The target is a DUF2158 domain-containing protein from Bradyrhizobium.

Target sequence: MELKAGDIVMLKSGGQPLTVANVKGDDVICLWMGVEGDLFRETLPLAVLERLEEVDEDDDDEDDEDEE

Starting nanobody, numbered sequentially rather than by an antibody scheme: QLQLVESGGGLVQPGGSLRLSCEASGFTSPPSLMYWYRQAPGKQRELVAFIFSNGYPFYADSVKGRFTISRDNAKNTVYLQMNSLRPEDTAIYYCVTIEISGRRFRRYWGKGTPVTVSS

The predicted pose of the binder on its target:
């Protein structure tokens, strides 16, 4: 899995979505907003993150394009 | 239904400025996260900047100090002020937002607004 700035990820264990700000080797700088509007920033290992699945219109999409 | 409409692109000389706008229609509240992406001919789309609903911005290294992202939540509009433009900034600029549900998301792209920086 190769991440870049702007990607949306989650911890593999779950929780809120995080936005990738930067990737340095296996260190991923993640950002998210708290409920009161505070910005949070954490550096997380690549191994504990997974990319959210992007979806399109689901009513007539029969493509088996690929895995993420 | 979420729709994004960009405007403000055009032809400009190097060193010039342009201000792009993106109006999000069909909303009653501002989207939480808004992006500008660009795509030059023959290149991959690349992130330019993004902005959170509280106005906190982030910039790609290639545009820091030259571009400013901002938003007007009352108008559901996001802006990109581009200063000190260079030929390498030539691209189609896209406004983007996302909608997240569980472990899935939907990405909404505007149609893009072309920017050409050329002498």
């Amino acid at each position: 899995m190769e991440l870049k700035a702007g990607d949306i990820v989650m911890l593999k264990s779950g929780g809120q979505p995080l936005t990738v700000a930067n990737v340095k080797g296996d260190d991923v700088i993640c950002l998210w907003m708290g409920v009161e509007g505070d910005l949070f920033r954490e550096t997380l290992p690549l191994a504990v993150l997974e990319r959210l699945e992007e979806v399109d219109e689901d009513d007539d999409d029969e493509d088996d394009e690929d895995e993420e | 239904q979420l729709q994004l409409v960009e405007s403000g692109g055009g032809l400009v000389q190097p060193g010039g400025s342009l201000r792009l706008s993106c109006e999000a229609s069909g909303f009653t509240s501002p989207p939480s996260l808004m992006y500008w992406y660009r795509q030059a001919p023959g290149k991959q789309r690349e992130l330019v900047a993004f902005i959170f609903s509280n106005g906190y911005p982030f910039y790609a290294d290639s545009v820091k100090g030259r571009f400013t992202i901002s938003r007007d939540n009352a108008k559901n509009t996001v802006y990109l002020q581009m200063n000190s433009l260079r030929p390498e900034d030539t691209a189609i600029y896209y406004c983007v937002t996302i909608e997240i549900s569980g472990r899935r998301f939907r990405r909404y792209w505007g149609k893009g607004t072309p920017v050409t920086v050329s002498s």

Every structure and every effect on binding described here was computed, not measured.

## Design 1: F52I/N54I

The first design carried F52I/N54I in the nanobody's CDR2, and it underperformed the starting sequence in silico. F52 had rested against the target's L31, M33 and L39, whereas isoleucine reached only M33. At position 54, isoleucine stayed in touch with M33 but could not reproduce the asparagine's hydrogen bond to the backbone of target G37. Either loss may have mattered. The starting nanobody remained the template, the best design so far and the base for new substitutions.

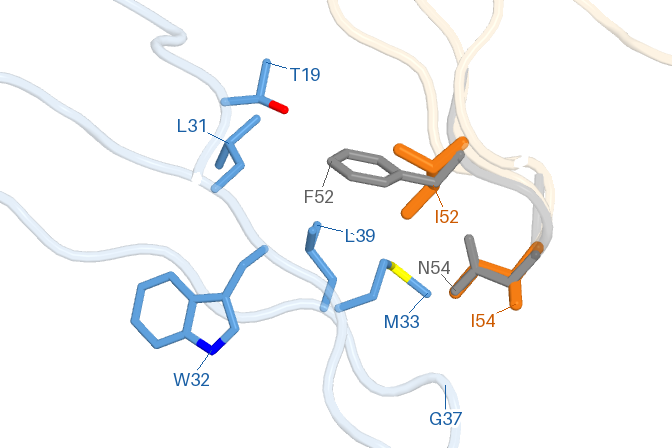
F52I/N54I beside target L31, M33, G37 and L39, with old side chains in gray, new ones in orange and target residues in blue. Throughout, dashed lines are the polar contacts of just the one model drawn; the text counts only contacts that most of the models share.

## Design 2: F52E/N54L

With F52E/N54L at the same positions, the modelled interaction got weaker. The complex could not be placed reliably, so there were no new contacts to read. Plausibly, a charged glutamate was a poor match for the target's hydrophobic L31, M33 and L39, and leucine had no polar group to offer its G37 backbone.

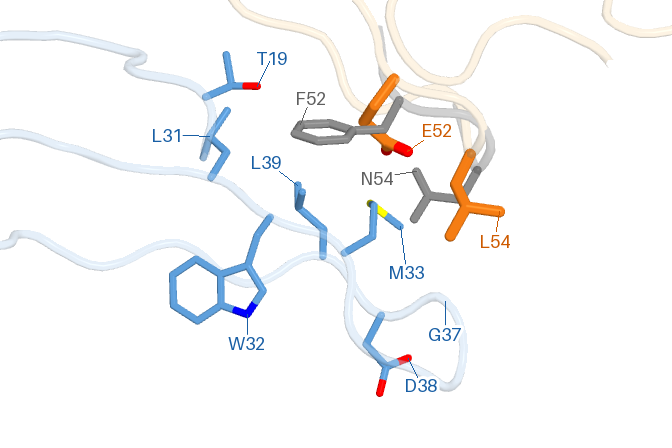
F52E/N54L shown with target L31, M33, G37, D38 and L39.

## Design 3: Y35L/R104Y

Y35L/R104Y, one substitution in CDR1 and one in CDR3, was predicted to bind more weakly than the template. Y35 had touched target G6 and hydrogen-bonded to its backbone, while leucine found no lasting partner. Y104 kept the arginine's contact with target V55 and added E53. Nearby, the binder's R106 gained a salt bridge to target E57, and R107 lost its own to E54. The cost could not be assigned to either substitution alone.

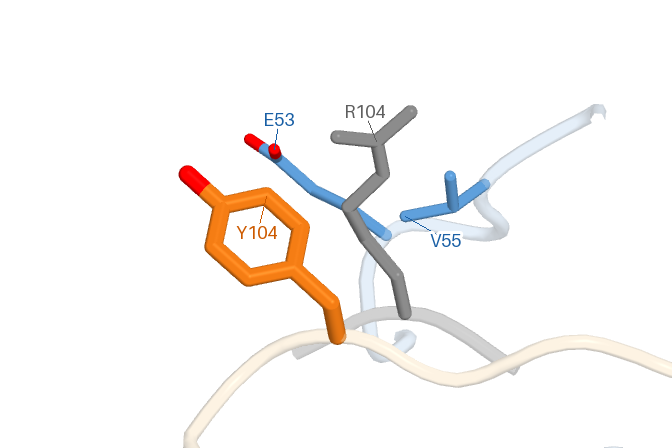
R104Y next to target E53 and V55.

## Design 4: Y56R/R106K

The pair Y56R/R106K underperformed in silico. Arginine at 56 still lay against target L39, and lysine at 106 still met V55, but the hydrogen bond from R106 to the target's D56 backbone disappeared. The binder's Y35 also let go of target G6. Lysine preserves arginine's charge but has less reach and fewer hydrogen-bond donors, which may have been part of the problem.

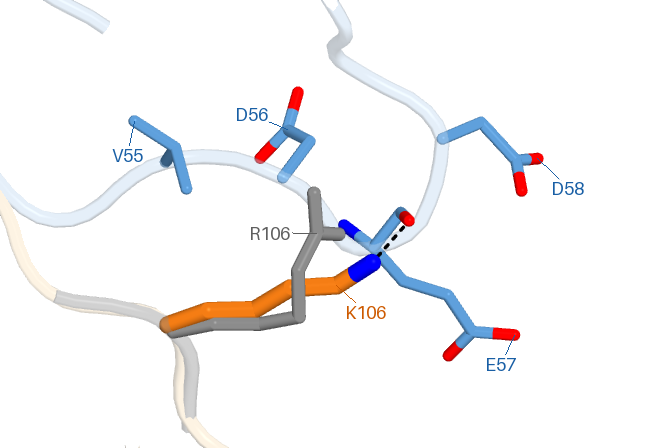
R106K alongside target V55, D56, E57 and D58.

## Design 5: S32E/F105L

S32E/F105L was predicted to bind more tightly and became the new template. Serine 32 had made no consistent contact, whereas the longer glutamate reached target M33. In CDR3, leucine at 105 kept the main-chain hydrogen bonds to target E53 and V55 and the packing against L52 and E54, while trading packing on E53 for the hydrophobic I8. A better fit between I8 and L52 was one possible explanation, although the added M33 contact may have contributed too.

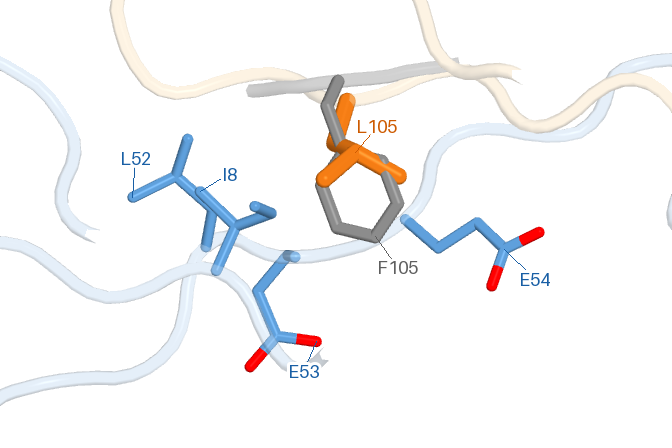
F105L among target I8, L52, E53 and E54.

## Design 6: L33Y/R106Y

Two tyrosines came in with L33Y/R106Y, and the modelled interaction got much weaker. L33 had only grazed the target's I8 and T19, and tyrosine grazed T19 alone. Position 106 shifted its contact from target E57 to V55. Beyond the substituted sites, the binder's Y35 and F50 both lost hold of target G6, suggesting that the added bulk may have disturbed how the nanobody sat.

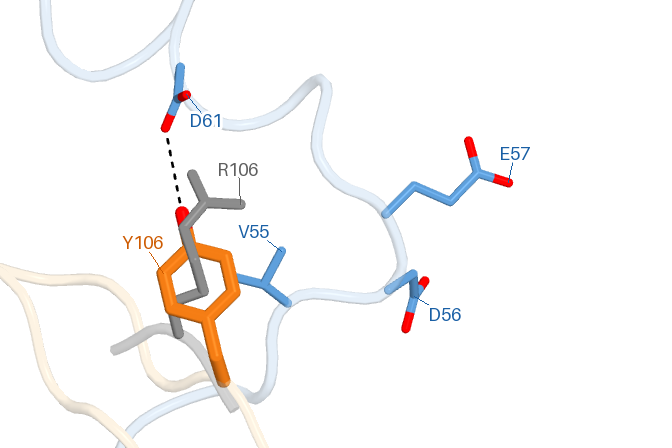
R106Y with target V55, D56, E57 and D61.

## Design 7: T28P/I100V/R107Y

The triple substitution T28P/I100V/R107Y outperformed the template in silico and was carried forward. Position 28 had no stable contact with the target before or after, and valine at 100 met the same target residues as isoleucine, P17 and L52. Tyrosine at 107 replaced a salt bridge to target E54 with packing against that residue. The binder's L105 stopped touching E54, while its R103 gained a hydrogen bond to the target's K12 backbone. CDR3 may have settled more comfortably, or proline may have stiffened CDR1, but no single cause stood out.

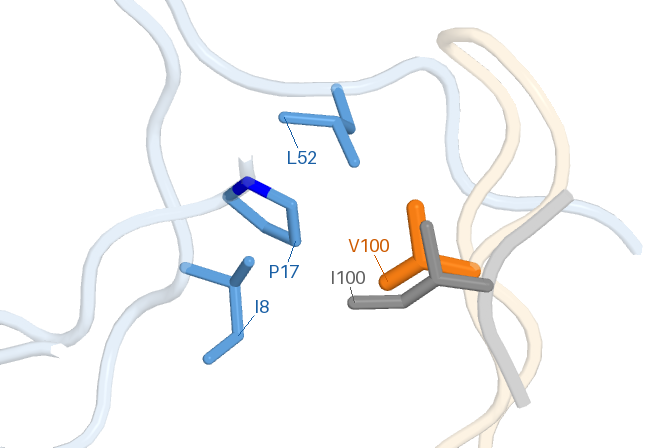
I100V near target I8, P17 and L52.

## Design 8: L33Q/V100I

L33Q/V100I, which restored the original residue at 100, was predicted to bind more weakly. Glutamine at 33 exchanged packing on target T19 for a hydrogen bond, and isoleucine kept valine's partners, P17 and L52. New contacts appeared, including a salt bridge from binder R104 to target D63. However, the target's G6 lost its hydrogen bond from Y35 and its contact with F50, and its A5 lost contact with F58. The gains apparently did not make up for these changes.

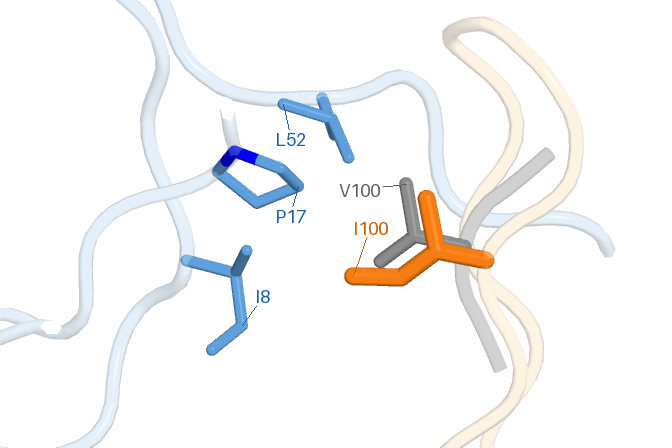
V100I facing target I8, P17 and L52.

## Design 9: Y35R/L105D

Y35R/L105D introduced two charges and underperformed by a wide margin in silico. No dependable pose emerged. In the template, Y35 had bonded to target G6, and L105 had nestled against target I8 and L52. Aspartate would put a negative charge beside those hydrophobic residues and close to the acidic E53 and E54. That was a likely penalty, though the arginine could also have been at fault.

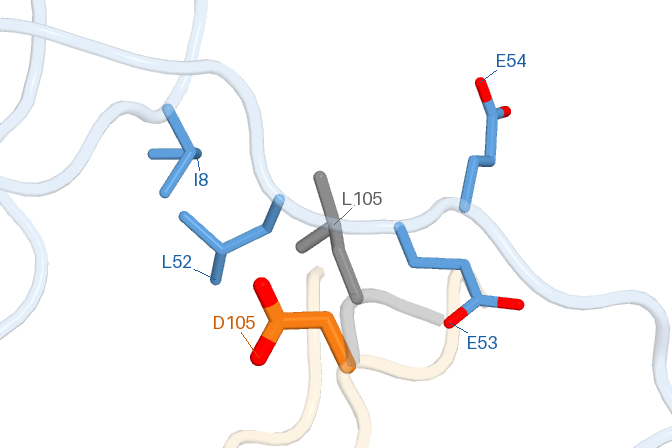
L105D overlaid on the template's pose, with target I8, L52, E53 and E54.

## Design 10: E32W/L105H

After E32W/L105H, the modelled interaction was far weaker. Tryptophan at 32 touched target P17 instead of M33. Histidine at 105 retained the main-chain pairing and added hydrogen bonds to the target backbone at L52 and E53, but it gave up I8. The binder's R103 also lost its bond to target K12. Extra hydrogen bonds can be a poor trade for hydrophobic packing, because polar groups must shed water to form them, and that may have applied here.

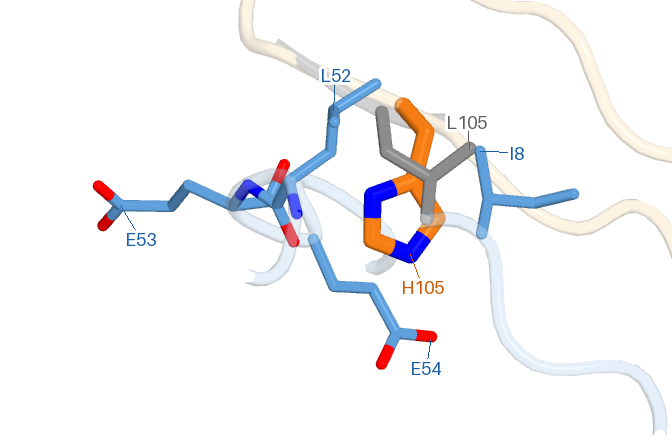
L105H beside target I8, L52, E53 and E54.

## Design 11: I98N/Y107R

Two CDR3 substitutions, I98N/Y107R, gave a design predicted to bind more weakly. I98 had packed against target I8, which the smaller, polar asparagine only brushed. Arginine at 107 stayed against target E54 and added a hydrogen bond to the G6 backbone. Although the binder's L105 picked up packing on target E53 and E54, both it and R103 lost their main-chain hydrogen bonds to E53, which suggested a loop slipping out of alignment.

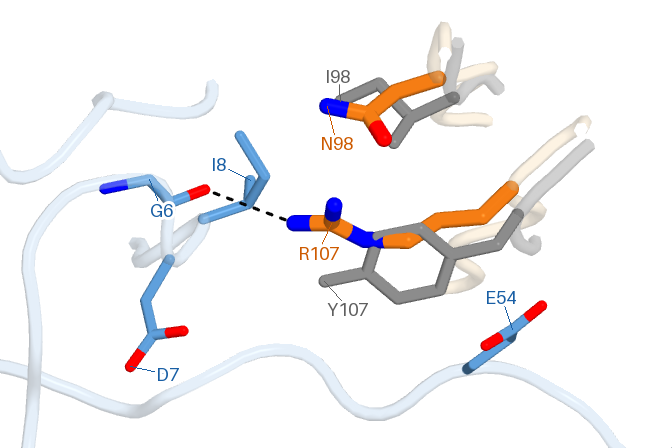
I98N/Y107R with target G6, D7, I8 and E54.

## Design 12: S53I/F58I/Y107R

S53I/F58I/Y107R came out about level with the template in silico and was not kept. Position 53 skimmed target M33 with either side chain, and position 58 moved from the target's A5 and A21 to L31. Arginine at 107 recovered the salt bridge to target E54. Against that, the hydrogen bonds from N54 to target G37 and from R103 to target K12 went missing, as did L105's contact with target L52. Gains and losses may simply have cancelled.

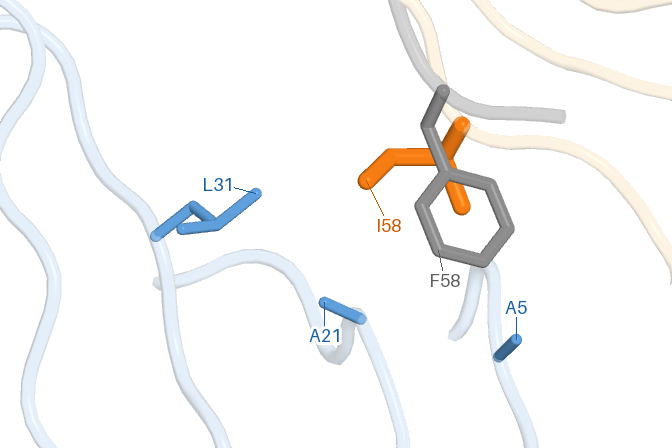
F58I near target A5, A21 and L31.

## Design 13: Y35L/F58V

With Y35L/F58V, the modelled interaction got stronger, and this design took over as the template. Leucine at 35 gave up the hydrogen bond to target G6 and scarcely reached that residue. Valine at 58 kept target A21 but lost A5, while the binder's framework residue L47 gained a contact with G6. These contacts did not readily explain the improvement, though smaller side chains may have let the surfaces settle together. Y35L had also been part of design 3, so its effect probably depended on, or was outweighed by, the other substitutions present.

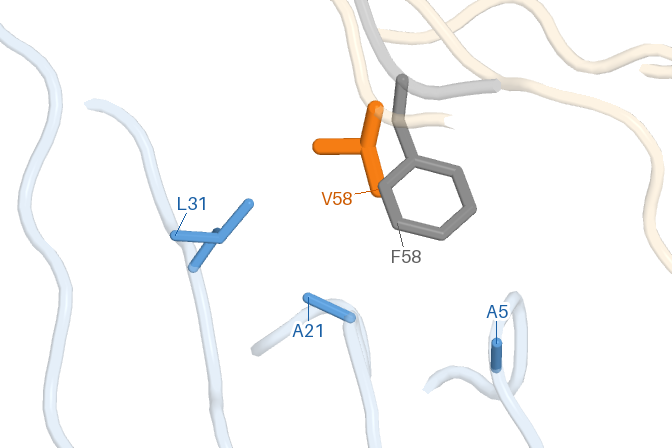
F58V shown with target A5, A21 and L31.

## Design 14: L105F/Y107R

L105F/Y107R put back two starting residues and was predicted to bind much more weakly. Locally, the contacts looked richer. Phenylalanine kept all of leucine's partners and added packing on target E53 and E54, while arginine formed a salt bridge to E54 and a hydrogen bond to the G6 backbone. Elsewhere, though, the binder's F50, V100 and R103 lost their links to target G6, L52 and K12, respectively. The restored side chains may have made their own contacts at the expense of the wider fit.

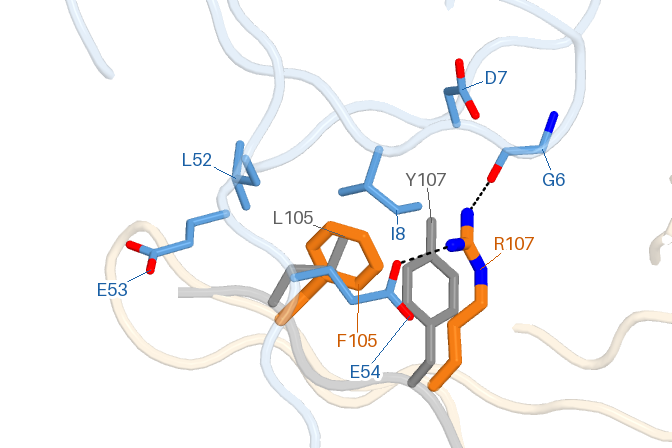
L105F/Y107R among target G6, I8, L52, E53 and E54.

## Design 15: G102V/R104S/Y107F

The CDR3 combination G102V/R104S/Y107F underperformed heavily in silico. G102 had lightly touched the target's M10 and L52, and valine held on to neither. Serine at 104 made only glancing contacts where arginine had lain against target V55, while phenylalanine at 107 still met E54. The binder's L105 gained packing on target E53, but L47, V100 and R103 parted from target G6, L52 and K12. Replacing a flexible glycine with a branched valine could have reshaped the loop, although this design did not isolate that effect.

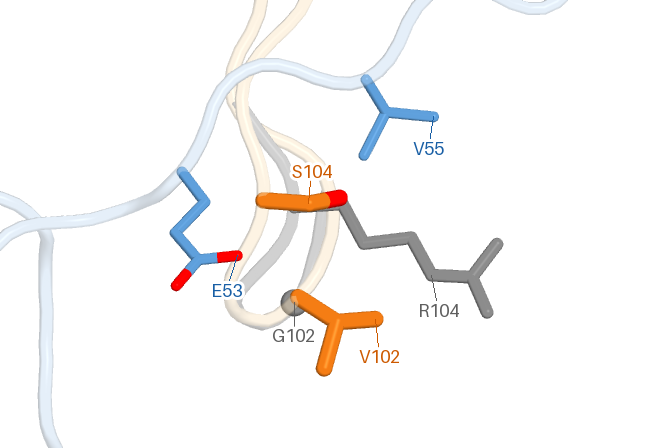
G102V/R104S with target E53 and V55.

## Design 16: Y56V/V100L

Y56V/V100L made the modelled interaction much weaker. Y56 had spanned the target's L31 and L39, and valine reached only L39. Leucine at 100 still touched target P17 and L52, but the rest of CDR3 shifted. Despite new contacts from L105 and Y107, both R103 and L105 lost their main-chain bonds to target E53, and R103 lost its bond to K12. Reduced hydrophobic coverage and a displaced loop were both plausible causes.

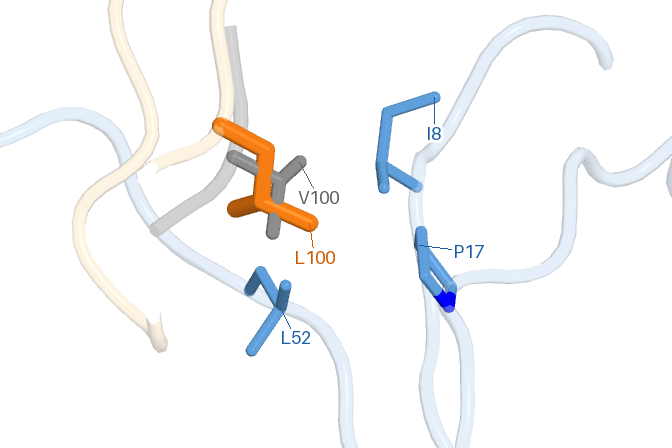
V100L next to target I8, P17 and L52.

## What this target wants from a binder

The best design overall was design 13, which carried T28P/S32E/Y35L/F58V/I100V/F105L/R107Y. It had a confidently modelled interface and was predicted to bind far more tightly than the starting nanobody.

Final sequence: QLQLVESGGGLVQPGGSLRLSCEASGFPSPPELMLWYRQAPGKQRELVAFIFSNGYPVYADSVKGRFTISRDNAKNTVYLQMNSLRPEDTAIYYCVTIEVSGRRLRYYWGKGTPVTVSS

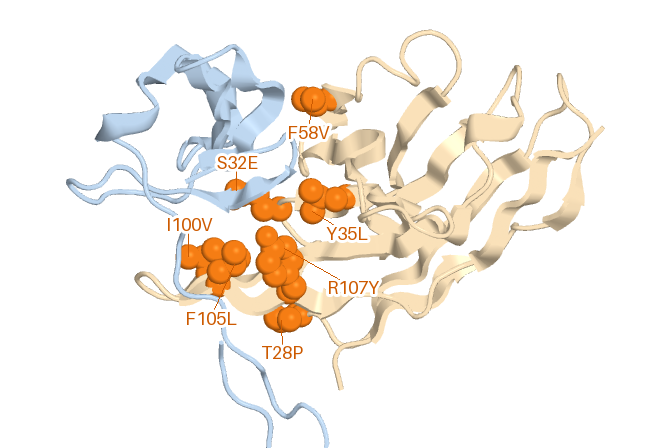
The final complex, with the target in pale blue, the binder in pale orange and the side chains that differ from the start as orange spheres.

The predictions favored an aromatic CDR2 surface, with the binder's F50, F52 and Y56 covering the target patch around T19, L31, M33 and L39, flanked by E32, L33 and N54. Every design that replaced F52, Y56 or L33 underperformed in silico. At binder positions 35 and 58, by contrast, leucine and valine together were preferred to the original aromatic rings.

They also favored a CDR3 whose backbone paired with target E53 and V55 through R103 and L105, with R103 also reaching the target's M10, K12 and E50. Aliphatic side chains, the binder's I98, V100 and L105, suited the target's I8, P17 and L52. The best design kept glycine at 102, arginines at 104 and 106 along the target's acidic tail, and tyrosine at 107 against E54.

The modelled results argued against polar or charged residues at binder positions 52, 98 and 105, side chains larger than valine at 100, and new hydrogen bonds or salt bridges gained at the cost of contacts elsewhere. Because substitutions always came in groups, these preferences apply most firmly to the combinations tried.